# Minibinder against a DUF2470 domain-containing protein

The binder covered a mostly helical surface of the target, where a greasy, partly aromatic stripe ran between patches of acidic side chains. The target was a bacterial DUF2470 domain-containing protein, and the binder was a 73-residue minibinder that met it with two helices.

Target sequence: MAKKTLHTWEIDEIVQHMNEDHEDSLLLYARHHGGHTDAIEATLIDISQEACTLCIKALEGIKSVTIRLKRPVSDIKEAERGMVEMHFDALQGESFKSLERDLNAND

Starting binder sequence: QRRRRRRSRRARRRALLAFFEELKAEFQEALAEPREELQQGRIDDPWKAPGLMSAFWRDMRREFSEFQRELRQ

Here is the predicted structure of the unmutated complex.
């Protein structure tokens, strides 16, 4: 029978890896995918087949945000690929938004 | 005198917009290959390209800021 969901040890591994090594990615996710452009810090607190949940620090305080994954993830390899894809999506989407907004506001 | 200063400000703004569009195009082009490689599953270390692209973005932001400063001088 094909595996359909993440085991607890896989979730723990993913969470630990992202928080130890990819804090920059988590912040990008919070700002772009989570819509919290004021986020200054983000940690991964949970991941499931369909979503991941971040704890973010922002101007208003600490809150959580849930981001839906584009594709279901059922193991560490799929989760890693999904996390990298989300990083690229955020870079492409956010990289010039603040500069473009500043340029347009000065018109 | 006042007309000359206004024309200079418009010229600087036009240069800034052109440089912004150039950097944007360069960054988008640089992302294309890593994204394709990820989709094809041909990557030994999936996190290498995201790190490099984030560093490239930081360098481009620095270049943009330096250009803004030059135009104000």
């Amino acid at each position: 029978m094909a595996k359909k969901t993440l085991h607890t040890w896989e979730i723990d591994e993913i969470v630990q890896h992202m928080n130890e090594d990819h804090e920059d990615s988590l912040l990008l996710y919070a700002r772009h995918h989570g819509g919290h452009t004021d986020a200054i810090e983000a940690t991964l607190i949970d991941i499931s087949q369909e979503a991941c949940t971040l704890c973010i620090k922002a101007l208003e305080g600490i809150k959580s945000v849930t981001i839906r994954l584009k594709r279901p993830v059922s193991d560490i390899k799929e989760a890693e690929r999904g996390m990298v894809e989300m990083h690229f999506d955020a870079l492409q989407g956010e990289s010039f938004k603040s500069l473009e907004r500043d340029l347009n506001a000065n018109d | 005198q006042r007309r000359r200063r206004r024309r200079s400000r418009r010229a600087r703004r036009r240069a800034l917009l052109a440089f912004f569009e150039e950097l944007k195009a360069e960054f988008q082009e640089a992302l294309a290959e890593p994204r394709e490689e990820l989709q094809q599953g041909r990557i030994d270390d999936p996190w290498k390209a995201p790190g490099l692209m984030s560093a490239f973005w930081r360098d481009m932001r620095r270049e943009f800021s330096e250009f803004q400063r030059e135009l104000r001088q």

On the target, F88, L91, F96, L99 and L103 formed the stripe. E85, D89, E100, D102 and D107 supplied negative charge near it, and H22, E80 and V84 lay towards one end. Binder helix 1 ran along the stripe with residues such as L17, F20, F27 and L31, while helix 2 brought W47, P50, W57 and F64. The structures came from a model, and the binding effects were likewise predicted from those modelled interfaces, not measured. Each variant was compared with the incumbent, the best design so far, and replaced it only if it was predicted to be better.

## The stretch from F88 to F96

The first variant joined F27L, in the middle of helix 1, with P46F, at the start of helix 2. It was predicted to bind far worse, so the incumbent stayed. F27 had packed against the target's L91, S95 and F96, and P46 against E80. The model gave no trustworthy placement for the variant, so its new contacts were unknown. Leucine is smaller than phenylalanine and lacks its ring, which may have cost something at F96, but the two changes could not be separated.

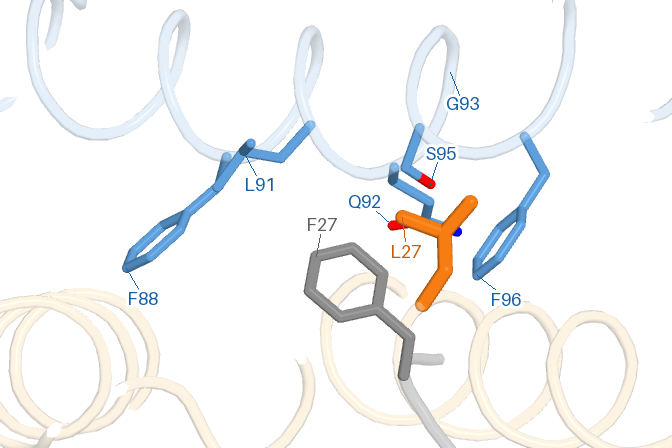
F27L laid onto the earlier design's pose, with the old side chain in gray, the new one in orange and target residues including L91, S95 and F96 in blue. These views use one predicted model apiece and draw its polar contacts as dashes; some don't hold up in repeat predictions, and the text doesn't count them.

The next variant carried F20V and R35K, both on helix 1. It was expected to be a weaker binder, and the incumbent was kept. F20 had packed on the target's F96, L99, E100 and L103; V20 kept only F96. R35 had formed a salt bridge with D89 and lain over F88; K35 still packed on F88 and gained a hydrogen bond to Q92, but lost the salt bridge. Valine's smaller side chain probably left part of the stripe uncovered, though the share owed to each change was unclear.

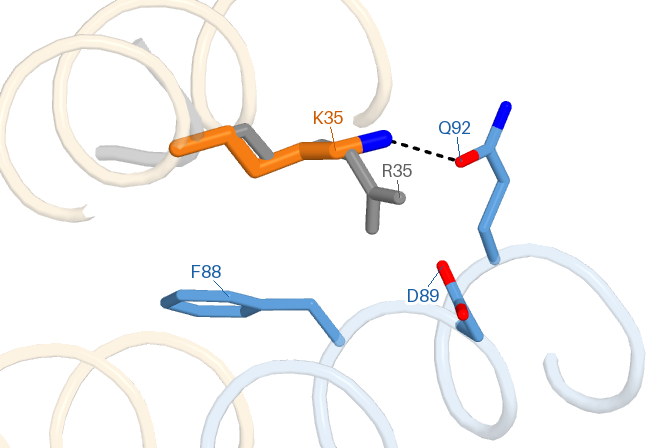
Close-up of R35K beside the target's F88, D89 and Q92.

R35N was then combined with P50L and M53F, the latter two on helix 2. This variant was predicted to destabilize the complex by a large margin and was dropped. In the incumbent, R35 paired with D89, P50 packed on V84, H87 and F88, and M53 only grazed F88 and L91. No reliable pose emerged for the variant. Asparagine carries no charge, so it could not have replaced the salt bridge to D89; whether that or the helix 2 changes mattered more was left open.

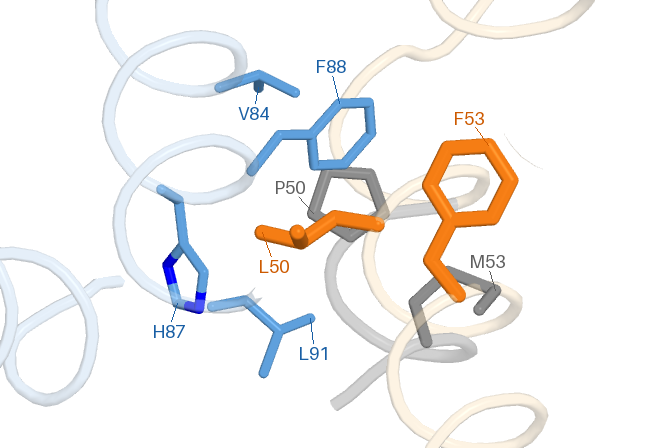
Close-up of P50L and M53F near the target's V84, H87, F88 and L91.

## H87 and the far end of the stripe

P50A and S54T came next, neighbors on the face of helix 2 that looked onto H87. Together they were computed to be strongly favorable, and the variant became the new incumbent. A50 kept its packing on H87 but gave up V84 and F88, while T54 held the hydrogen bond to H87 that S54 had made. Elsewhere P46 picked up V84 and M53 settled on F88, but R35 lost a hydrogen bond to the backbone of F88 and A49 lost its packing there. This mixed exchange did not explain so large a gain.

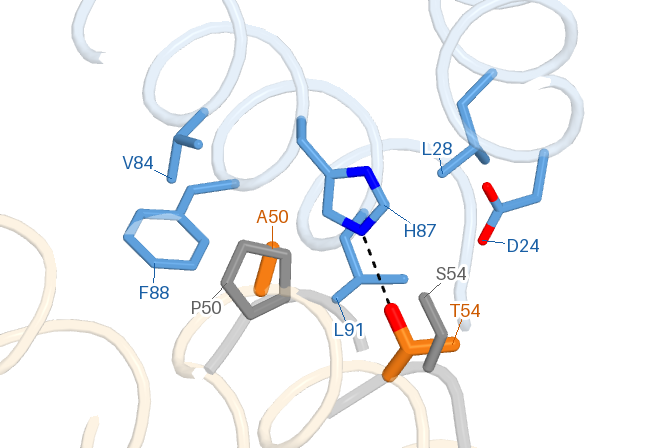
Close-up of P50A and S54T near the target's V84, H87 and F88.

With A50 and T54 now in place, a variant tested R13L, near the start of helix 1, and F64V, late in helix 2. Its predicted binding was about level with the incumbent's, which was retained. R13 had made a hydrogen bond to the backbone of L103, and L13 found no lasting partner. F64 had packed on L99 and L103; V64 kept L99 alone. A smaller apolar side chain could still cover L99, which may be why so little changed.

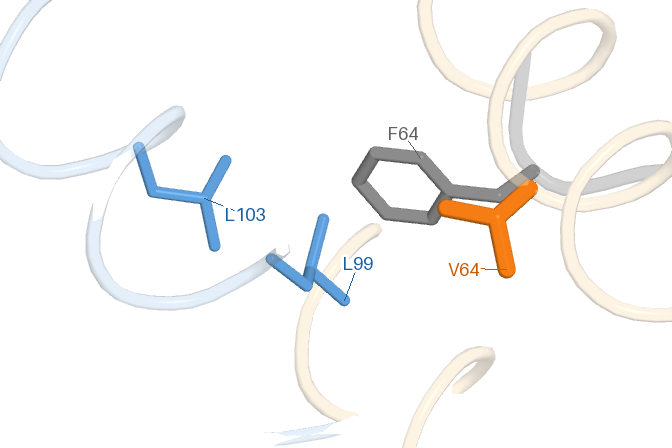
Close-up of F64V beside the target's L99 and L103.

## The middle of the two helices

K24L and L31I both altered helix 1. The variant was predicted to bind about as well as the incumbent, which stayed. L24 packed on F96 as K24 had, and I31 kept the packing of L31 on F88 and Q92. F27 gained a contact with Q92, while W57 lost a hydrogen bond to the backbone of S95. Isoleucine and leucine are similar in size and greasiness, in keeping with the unchanged contacts at position 31.

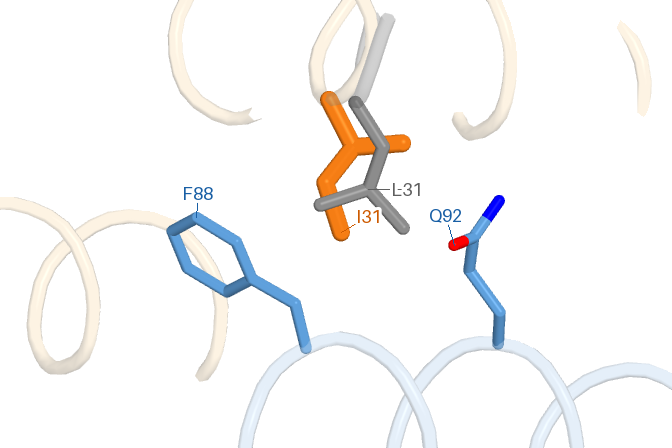
Close-up of L31I beside the target's F88 and Q92.

Position 31 changed again in L31Y, paired this time with A50T on helix 2. The variant was computed to be highly unfavorable and was not carried forward. Y31 held no steady contact with the target, whereas L31 had packed on F88 and Q92. T50, by contrast, touched V84 and F88 as well as H87, so added contact there did not rescue the design. R35 also lost its hydrogen bond to Q92, and W47 its packing on S25. The bulkier, more polar tyrosine was probably a poor fit at position 31, but A50T could have contributed.

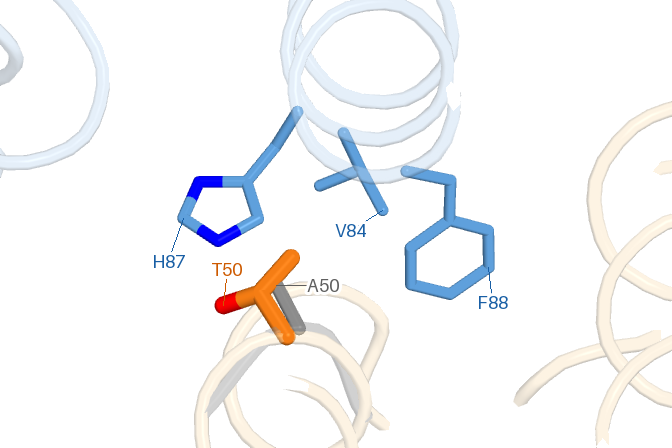
Close-up of A50T near the target's V84, H87 and F88.

Another variant brought in L17V on helix 1 and R61V on helix 2. No real difference from the incumbent was predicted, and it was not adopted. V17 scarcely reached L103, on which L17 had packed. V61 still packed on L99 but lost the hydrogen bond that R61 had made to S98. W57 gained packing on F96, which may have offset part of these losses.

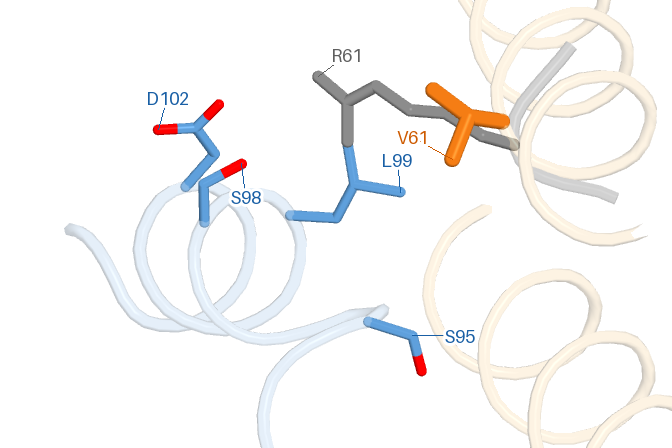
Close-up of R61V near the target's S95, S98, L99 and D102.

F27V and W57P followed, facing the same part of the target from opposite helices. The pair was expected to be a far weaker binder, and the incumbent held. V27 still packed on F96 and traded L91 for Q92. P57 kept its packing on L91 and S95 but lost the hydrogen bond to the backbone of S95. F20 also came away from F96, L31 from F88 and T54 from H87. Proline tends to disrupt the middle of a helix, a likely reason for such scattered losses, though F27V was not tested alone.

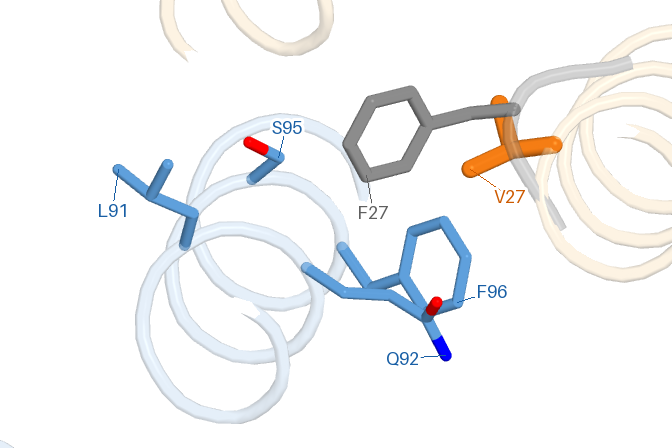
Close-up of F27V near the target's L91, Q92, S95 and F96.

## From R81 to E85, and around W47

L16Y and L38Q lay towards opposite ends of helix 1. This variant was predicted to bind far worse and was rejected. Y16 still packed on L103. Q38 stayed against V84, E85 and F88 and added a hydrogen bond to the backbone of R81, while P46 lost its packing on E80. Glutamine is more polar than leucine and may have suited the greasy part of this site less well, but the modest contact changes did not account for the size of the drop.

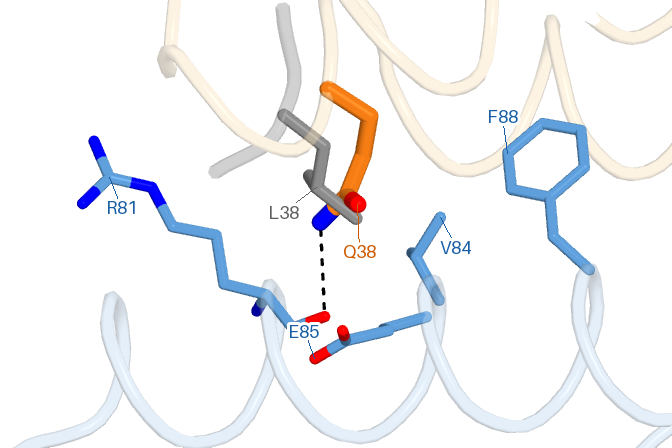
Close-up of L38Q among the target's R81, V84, E85 and F88.

L31T, P46Q and W47L were then made together. The result was computed to be strongly unfavorable, leaving the incumbent in place. W47 had been surrounded by M18, H22, S25, E80, M83 and V84, P46 had packed on E80 and V84, and L31 on F88 and Q92. The variant had no dependable pose. Leucine is much smaller than tryptophan and probably could not fill the same space, yet the other changes may also have done harm.

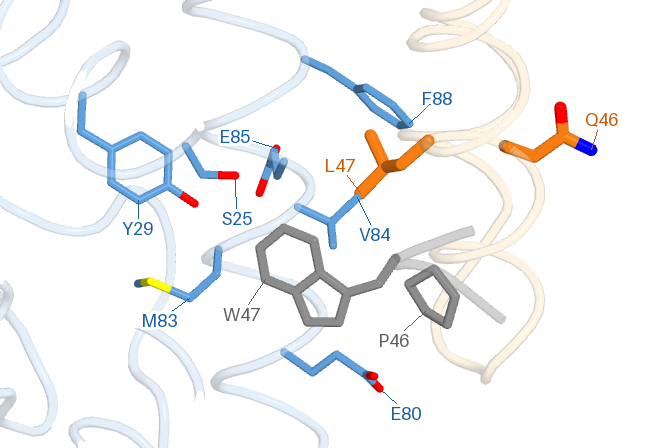
W47L and P46Q laid onto the earlier design's pose, near the target's S25, E80, M83 and V84.

W47 changed once more in W47N, alongside R13T and R35S on helix 1. The variant was predicted to destabilize the complex severely, and the incumbent remained. Besides the wide packing of W47, the incumbent had R35 paired with D89 and hydrogen-bonded to Q92, and R13 bonded to the backbone of L103. Again no pose could be trusted. Asparagine is small and polar, a poor match for what tryptophan covered, while serine removed the charge facing D89; their effects could not be told apart.

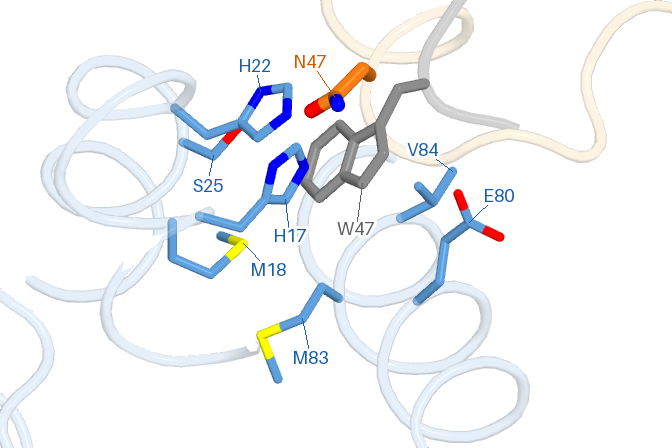
W47N laid onto the earlier design's pose, near the target's M18, H22, S25, E80, M83 and V84.

## The end from L99 to D107

R13Q and P34L, on helix 1, were joined by R61K on helix 2. The variant was expected to bind much as the incumbent did, so nothing was carried forward. Q13 kept the hydrogen bond to the backbone of L103, and L34 still packed on F88. K61 lost the contacts of R61 with S98 and L99, and L17 came away from L103. The contacts kept at positions 13 and 34 may explain why the prediction hardly moved.

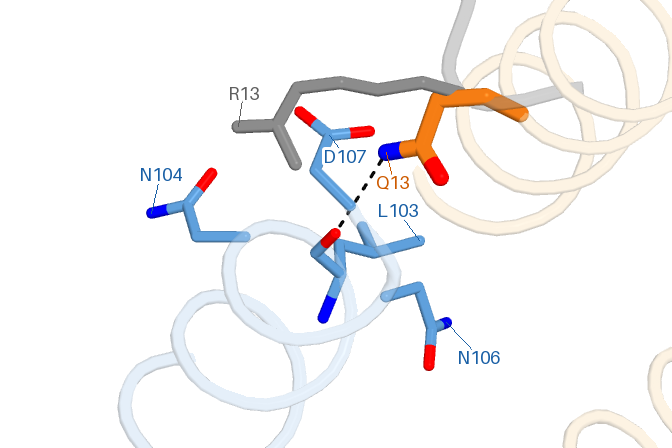
Close-up of R13Q near the target's L103, N104, N106 and D107.

L16A and F20M altered the part of helix 1 facing L99 and L103. Together they were predicted to stabilize the complex, and the variant became the incumbent. A16 only grazed L103. M20 kept the packing of F20 on L99, E100 and L103 while giving up F96. Nearby, K24 formed a salt bridge with E100 and R13 a hydrogen bond to N104, although W57 lost its bond to the backbone of S95. The new pairing of opposite charges probably helped, but neither change could be credited alone.

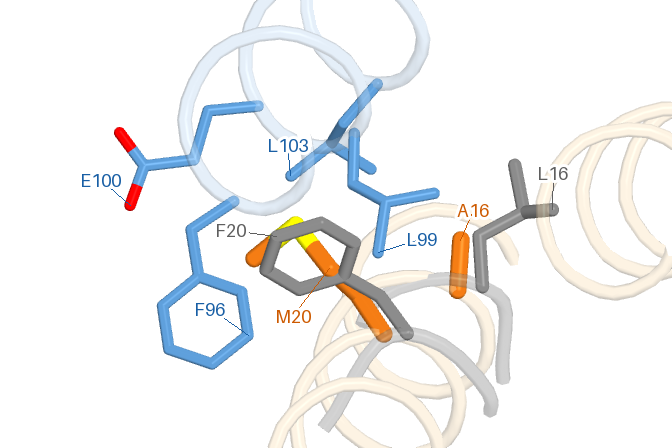
Close-up of F20M and L16A near the target's F96, L99, E100 and L103.

Building on that design, a variant combined F27I and Q28E on helix 1 with S65R near the end of helix 2. It was predicted to bind better and became the incumbent in turn. I27 packed on F96 but no longer on L91, Q92 or S95. E28 packed on Q92, which Q28 had only brushed. R65 formed a salt bridge with D102, where S65 had touched nothing, and Q68 gained a hydrogen bond to the backbone of D102. The added positive charge facing D102 was a plausible source of the gain, though not an isolated one.

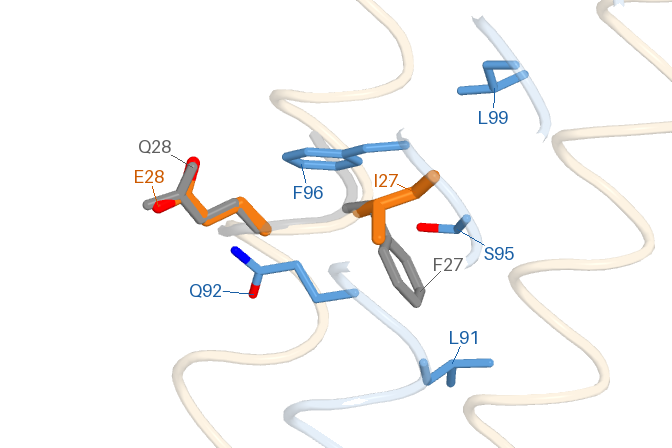
Close-up of F27I and Q28E near the target's L91, Q92, S95 and F96.

The last variant carried L23S on helix 1 and D59S on helix 2. It was computed to be neutral, and the incumbent stayed. S23 barely met L99, on which L23 had packed, and position 59 had no steady target contact before or after. The small, polar serine gave up greasy cover, but the prediction suggested that this spot mattered little.

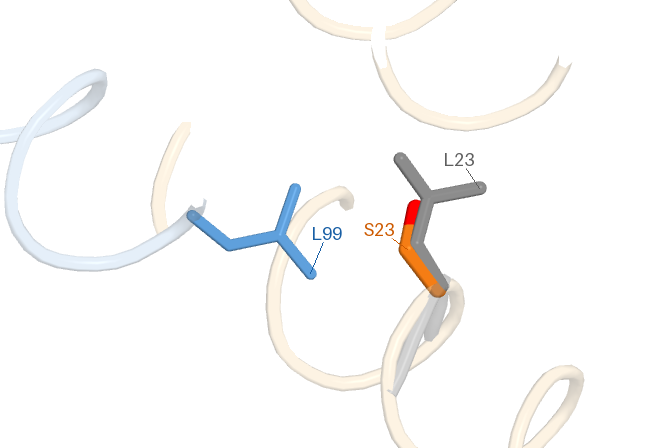
Close-up of L23S beside the target's L99.

## The final design

The best design overall was the incumbent that carried P50A, S54T, L16A, F20M, F27I, Q28E and S65R. It was predicted to bind far better than the starting design.

Final binder sequence: QRRRRRRSRRARRRAALAFMEELKAEIEEALAEPREELQQGRIDDPWKAAGLMTAFWRDMRREFREFQRELRQ

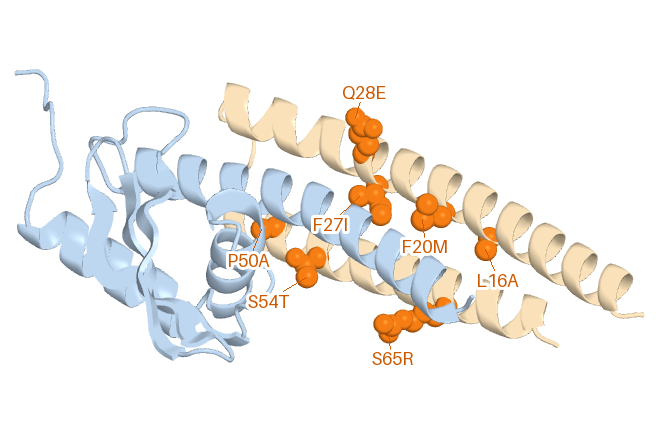
The whole final complex, with the target in pale blue, the binder in pale orange and the side chains that differ from the start as orange spheres.

## What this target wants from a binder

The predictions favored greasy side chains along the stripe. On the binder, L31 and L38 served F88 and its neighbors. Isoleucine was tolerated at 31, whereas tyrosine and threonine appeared only in variants that fared badly. M20 covered L99 and L103, while valine at 20 belonged to a weaker pair. Position 27 was less clear: isoleucine was part of an improvement, but leucine and valine came in failed combinations.

W47 was best left as a large aromatic, and W57 was best kept free of proline, though neither lesson was isolated. Alanine at 50 and threonine at 54 suited the H87 region as a pair; bulkier residues at 50 appeared only in poor variants.

Positive charge was favored opposite the target's acids: R35 for D89, K24 for E100 and R65 for D102. Every replacement of R35 came in a weaker variant, always with other changes. Positions 13, 17, 23, 34, 61 and 64 tolerated at least some substitutions, so they looked like safer places to vary than W47, L38 or R35.